# Side-chain substitutions in a minibinder against a YdhG-like protein

The target was a bacterial YdhG-like domain-containing protein, and the sequence used may represent a single domain of it.

Target sequence: MHPDTVRYNAGRPGGRKEVCDVLAAEIDRHLSGAENKIWHGHPVWFLDGNPTVGYSEQKPGIRLMFWSGADFEEPGLNVVGQKFKDASVFYNDVKEIRKSDLQRWLKKAKVIQYNYRDIRRNRGLQPLKQKAGVRQTRAKEERH

The site on the target included aromatic and hydrophobic residues from strands (Trp39, His42, Met65) and loops (Trp67, Phe84, Tyr116), along with a helical stretch bearing Ile119, Arg120 and Arg121. The binder, a 63-residue miniprotein, met this surface mainly through its first helix.

Starting binder: MTKKEKKEVREILDAIFDMIYLGLIHAYMIFNGNEKIEKELEKLEKIIDKIIEATEKLMDKYL

A model of the two together, with the target as the first chain:
């Protein structure tokens, strides 16, 4: 776990610290190769410079947010962004974390990505193009 | 400045603008559904757009 993320988690009251510690451990385990840092005041993980998943303490609780989570088809991510493709869930107790759901979401986050990193250059949010030899999928948009 | 140096300066400025714009997007995500704050973010977005446009004009003139 990145030292700055440890410091952030330690600053959370009671049960919210425990939520953050579990989230960070699962993200570190299942999002290998990601860069973790404090970004805009809370922990965020980046794949290849693209913001992917993070969490922040807000008034309702600890918000776990996936930058591309709107396309995961996951009802558990029940706070869906209106302007972008983010989706989130709030936790107030570690017992609310269903690790099987979280692990599935992290797996989807590796392959379902919008290109936030290049959004200005692309003049909008586009699906992240994969390296040569990896087939792009468009089937999800046909279902919505 | 050399052609190489001009290209490097433009790339740095573009990276800075990309980071600023990502921060704005992040704020929209954090404050999703808060109409007051969303209105303030719209004002900030217009200011950022004007700064970027003015800087790009300088880049076109000198780079």

None of these binders was made or assayed, and all structures and outcomes were computed. Each variant carried one substitution in the incumbent, the best design up to that point, and was judged against it.

## Met29→Arg

The first variant placed arginine at binder position 29, in helix 1. The original methionine lay against the target's Met65, Trp67, Phe84, Asp86 and Tyr116 and made a backbone hydrogen bond with Arg63.

Predicted affinity fell sharply, and the starting design was retained. No reliable binding geometry emerged, so the arginine's contacts were unknown. A largely nonpolar pocket probably could not repay the cost of stripping water from a charged group, even with the target's Asp86 nearby.

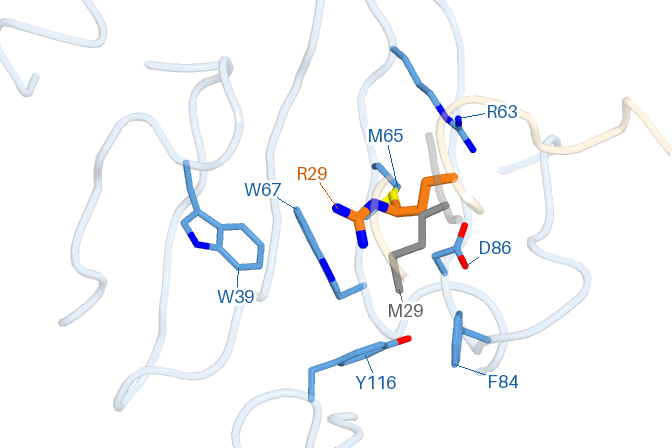
Met29→Arg is shown with target Met65, Trp67, Phe84 and Tyr116, the old side chain in gray, the new in orange and target residues in blue. In every panel, a dashed line is a polar contact in that particular model; the discussion ignores those that don't recur across predictions.

## Asp18→Pro

Binder Asp18, in helix 1, formed salt bridges with the target's Arg120 and Arg121. With proline in its place, the variant ranked lower and was dropped. The complex could not be modelled with confidence. Proline lacks both the negative charge and the backbone NH that a helix uses, and either loss could have mattered.

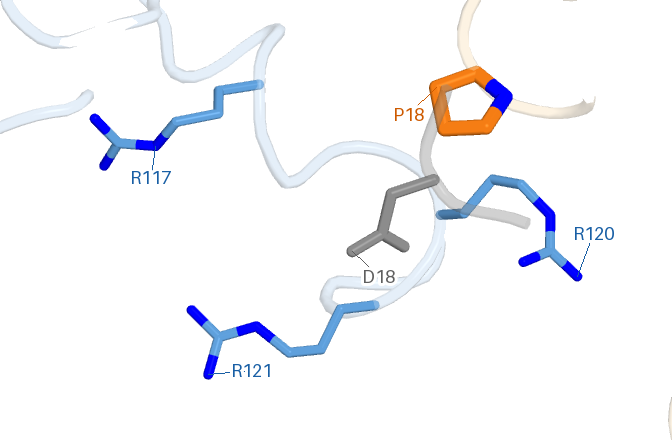
Asp18→Pro is shown beside target Arg117, Arg120 and Arg121.

## His26→Phe

Phenylalanine replaced His26 of binder helix 1, which touched the target's Trp39, His40, His42 and Trp67 and hydrogen-bonded to His42. The prediction hardly moved, and histidine stayed. The new ring kept those neighbours and also reached the target's Val44 and Met65, but the wider packing may only have offset the lost hydrogen bond.

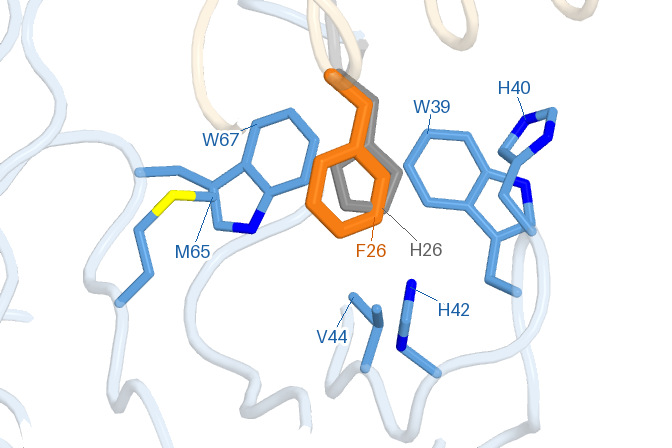
His26→Phe is shown among target Trp39, His40, His42, Val44, Met65 and Trp67.

## Asp14→Gln

Asp14, earlier in binder helix 1, engaged the target's Arg120 through a salt bridge and a backbone hydrogen bond. The glutamine variant ranked about level with the incumbent and was not adopted. It kept the backbone interaction and exchanged the salt bridge for a hydrogen bond, suggesting that a neutral polar group sufficed here.

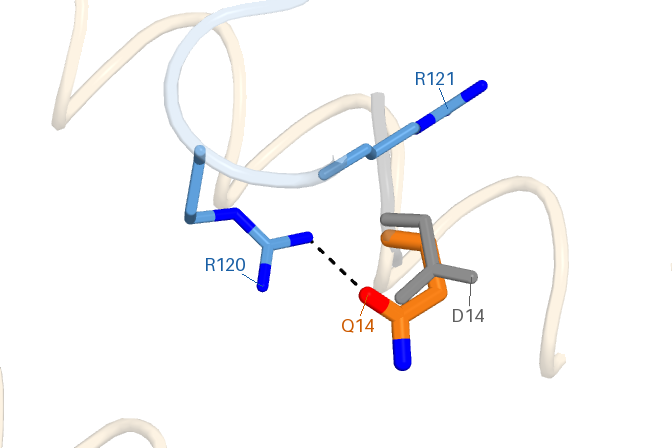
Asp14→Gln is shown with target Arg120 and Arg121.

## Asp14→Glu

The same binder aspartate, paired with the target's Arg120, was next lengthened to glutamate. Predicted affinity was essentially unchanged, so aspartate remained. Both the salt bridge and the backbone hydrogen bond survived, presumably because the flexible side chains could accommodate an extra methylene.

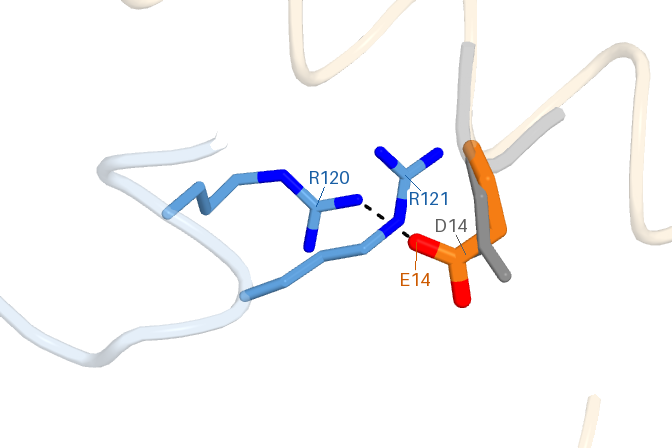
Asp14→Glu is shown near target Arg120 and Arg121.

## Asp18→Tyr

Tyrosine was substituted for binder Asp18, the salt-bridge partner of the target's Arg120 and Arg121. This variant came out behind in the prediction and was set aside. Its placement on the target was uncertain. Tyrosine fits a helix much better than proline, so the two results together pointed to their shared loss of the carboxylate, although ring bulk may also have contributed.

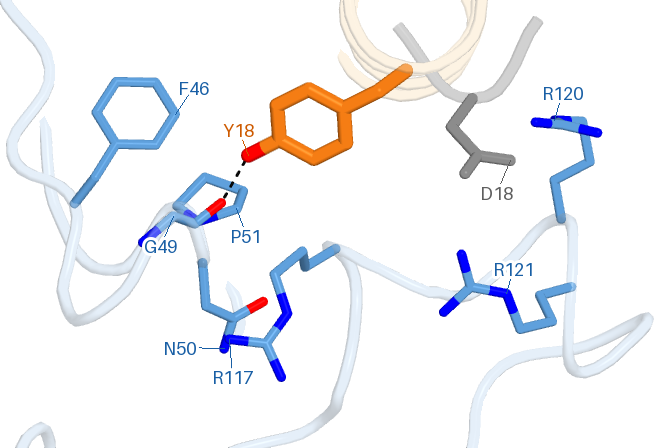
Asp18→Tyr is shown with target residues including Phe46, Arg117, Arg120 and Arg121.

## His26→Tyr

Binder His26, hydrogen-bonded to the target's His42 and surrounded by Trp39, His40 and Trp67, was changed to tyrosine. The variant was superior by the score and became the incumbent.

Tyr26 rested against the target's Trp39, His40, Val44, Met65 and Trp67. Phenylalanine had reached the same residues without benefit, which implicated the hydroxyl group. This model showed no hydrogen bond from it to the target, however, so the contacts left the advantage unexplained.

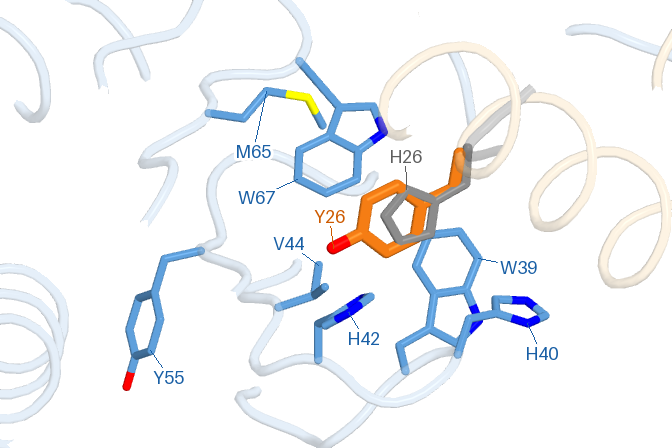
His26→Tyr is shown among target Trp39, His40, His42, Val44, Met65 and Trp67.

## Tyr26→Asp

The binder's new Tyr26, whose contacts included the target's Val44, Met65 and Trp67, was exchanged for aspartate. Predicted affinity fell, and tyrosine was kept. Aspartate hydrogen-bonded to the target's His42 but otherwise touched only Trp39. A polar bond from a small, charged residue apparently could not replace a ring in these largely aromatic surroundings.

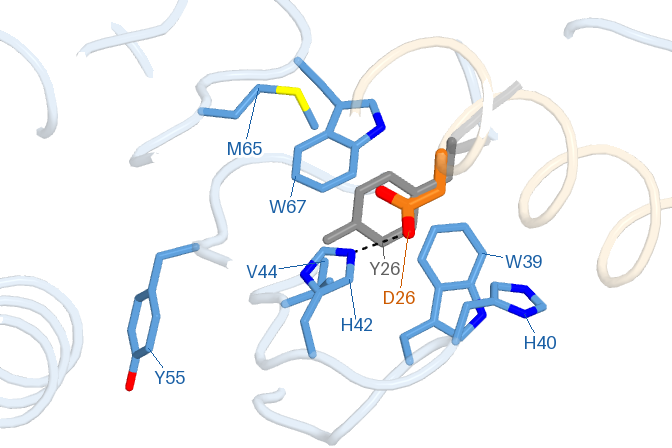
Tyr26→Asp is shown with target Trp39, His40, His42, Val44, Met65 and Trp67.

## Phe17→Leu

Phe17, in binder helix 1, leaned on the target's Arg120. With leucine there, the variant came out ahead in the prediction, and Leu17 was carried forward with Tyr26.

Leucine maintained the contact, and Ile52 of binder helix 2 now met the same arginine. The smaller side chain may have let both helices close around the arginine's aliphatic stem.

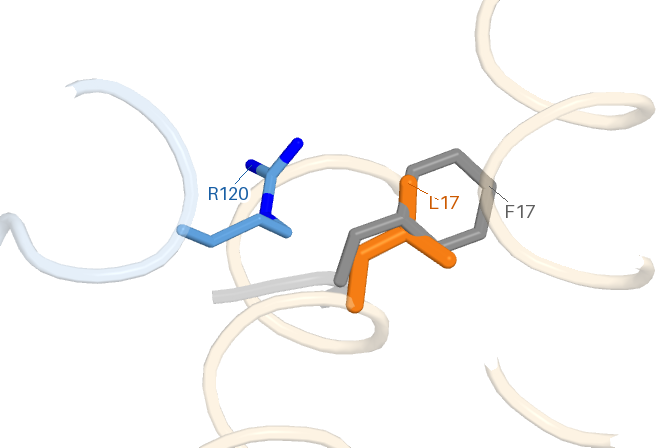
Phe17→Leu is shown against target Arg120.

## Ile25→Val

Ile25 of binder helix 1 contacted the target's Phe84, Tyr116 and Ile119. When it was shortened to valine, predicted affinity rose, and Val25 joined Leu17 and Tyr26 in the incumbent.

Valine still met the target's Phe84 and Tyr116 but no longer reached Ile119, while binder Tyr26 traded contact with the target's Trp39 for His42. Removing one carbon plausibly eased crowding and let the helix settle differently.

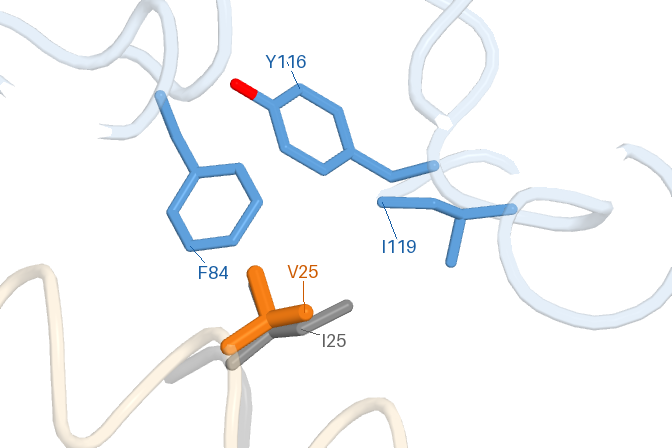
Ile25→Val is shown with target Phe84, Tyr116 and Ile119.

## Val25→Leu

Binder Val25, seated against the target's Phe84 and Tyr116, was then replaced by leucine. The variant was far inferior by the score, and valine stayed.

Leucine reached the target's Ile119 as well. Binder Tyr26 picked up the target's Trp39 and Val44 but lost a hydrogen bond to His42 that was present in the incumbent. Leucine is the same size as isoleucine but branches farther from the backbone, so both size and shape probably mattered. Touching more of the target did not imply a better fit.

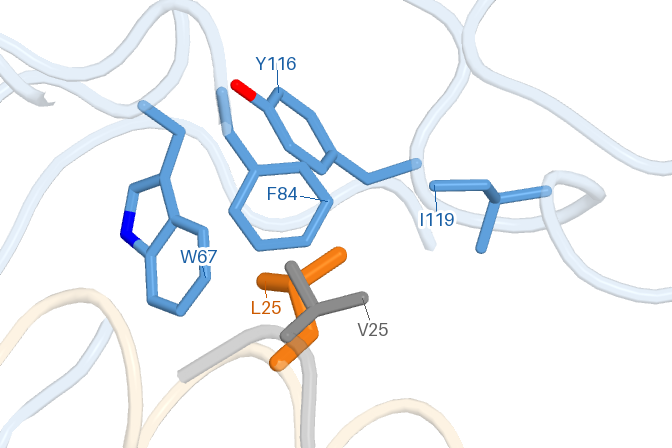
Val25→Leu is shown among target Trp67, Phe84, Tyr116 and Ile119.

## Asp14→Glu on the updated incumbent

Glutamate was tried again at binder Asp14, which now held the target's Arg120 by a salt bridge alone. The two designs ranked about equally, and aspartate was retained. Glutamate preserved the bridge and added a backbone hydrogen bond, consistent with a position that tolerated several polar side chains.

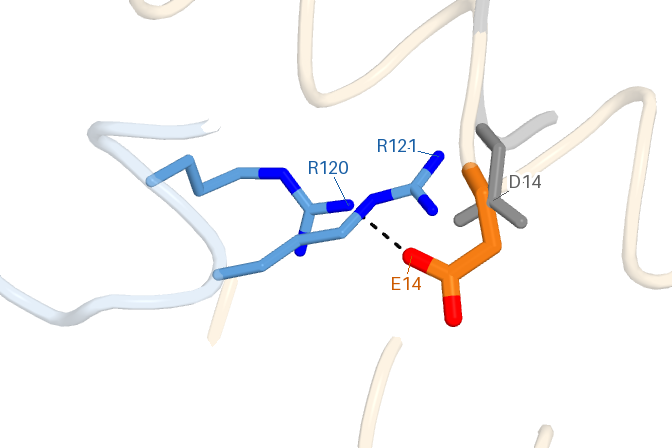
Asp14→Glu is shown beside target Arg120 and Arg121.

## Glu45→Gln

Glu45, in binder helix 2, formed a salt bridge with the target's Lys83. Converting it to glutamine was expected neither to help nor to hurt, and the incumbent stood. Glutamine only grazed the lysine. The ion pair may have been worth little, as is common where water competes for both charges.

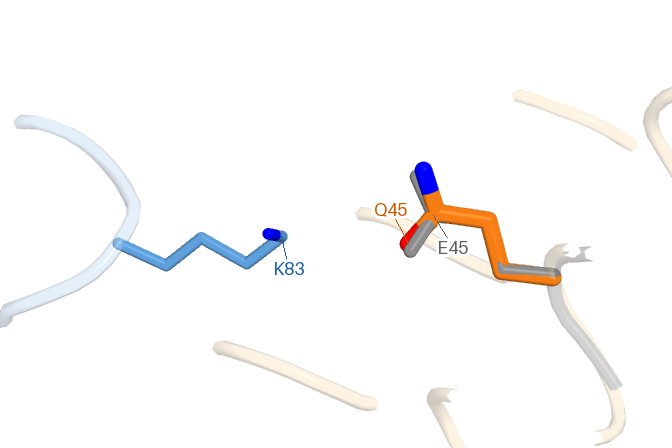
Glu45→Gln is shown with target Lys83.

## Leu22→Ala

Leu22 of binder helix 1, in contact with the target's Trp39 and Tyr116, was trimmed to alanine. Predicted affinity held steady, and the substitution was not kept. Alanine still touched Trp39, suggesting that leucine's reach to Tyr116 contributed little.

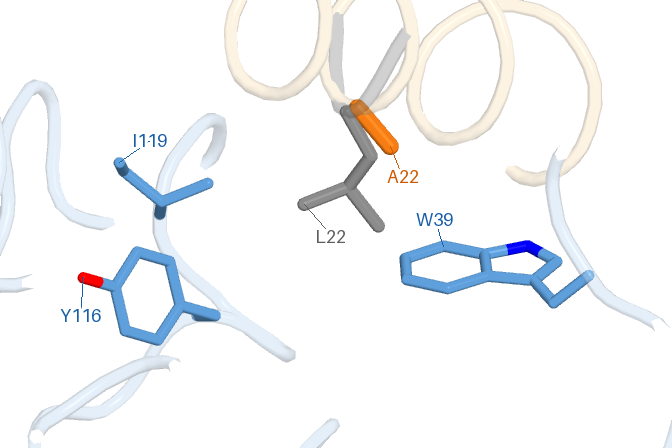
Leu22→Ala is shown near target Trp39, Tyr116 and Ile119.

## Ile30→Phe

Ile30, late in binder helix 1, lightly brushed the target's Gln58 and Arg63. The phenylalanine variant came out roughly even in the prediction, leaving isoleucine in place. The ring settled against the target's Gln58, but binder Asn32 lost contact with the target's Gln82, and the two changes may have cancelled.

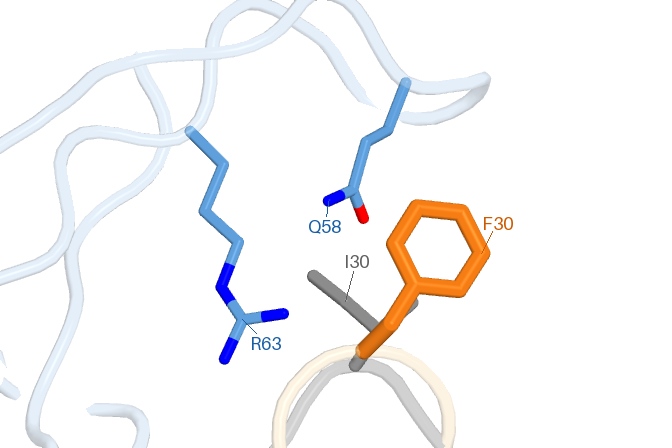
Ile30→Phe is shown with target Gln58 and Arg63.

## Asn32→Gln

Asn32, in the binder's loop, hydrogen-bonded to the backbone of the target's Val80 and lay along Gly81 and Gln82. Extending it to glutamine left the ranking much the same, and asparagine remained. Glutamine kept these contacts and added a hydrogen bond to the target's Gln82 backbone, a gain perhaps offset by the cost of ordering a longer side chain.

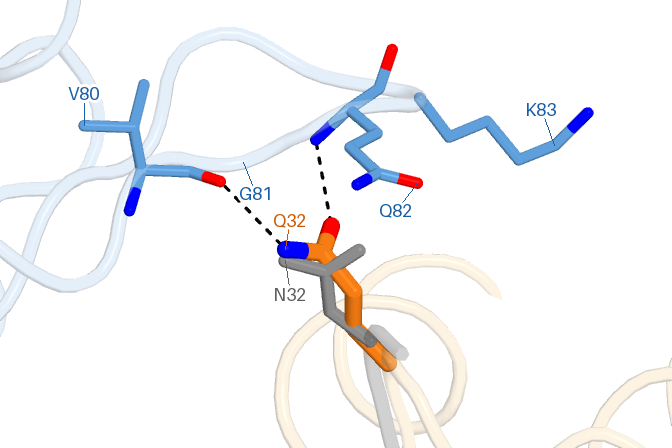
Asn32→Gln is shown alongside target Val80, Gly81, Gln82 and Lys83.

## The final design and the target's preferences

The best design in the series was Phe17→Leu/Ile25→Val/His26→Tyr. It ranked far higher than the start, and its interface was modelled with confidence.

Final binder: MTKKEKKEVREILDAILDMIYLGLVYAYMIFNGNEKIEKELEKLEKIIDKIIEATEKLMDKYL

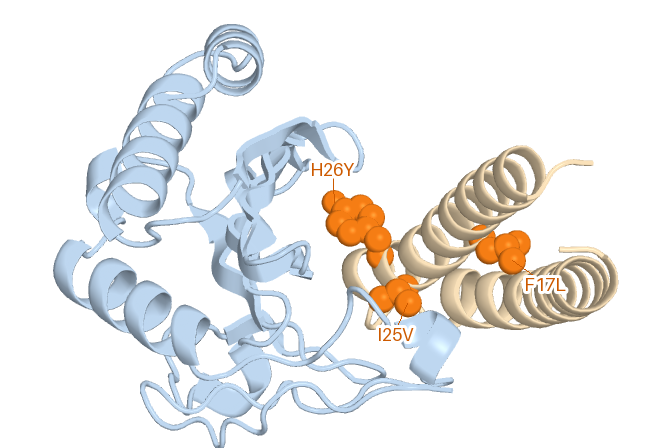
The whole final complex is shown with the target in pale blue, the binder in pale orange and the side chains of Phe17→Leu/Ile25→Val/His26→Tyr as orange spheres.

The predictions favored a helix that fitted the target's aromatic surface closely, with methionine at binder position 29, tyrosine at 26 and a small, β-branched valine at 25. Toward the target's Arg120 and Arg121, they favored aspartate at binder position 18 and leucine over phenylalanine at 17. Binder Tyr21, Tyr28, Ile52 and Glu56 also lined the interface but were never varied, while positions 14, 22, 30, 32 and 45 tolerated the substitutions tried.

By the same predictions, the changes to avoid were above all arginine at 29 and leucine at 25, followed by aspartate in place of the ring at 26 and proline or tyrosine in place of the carboxylate at 18.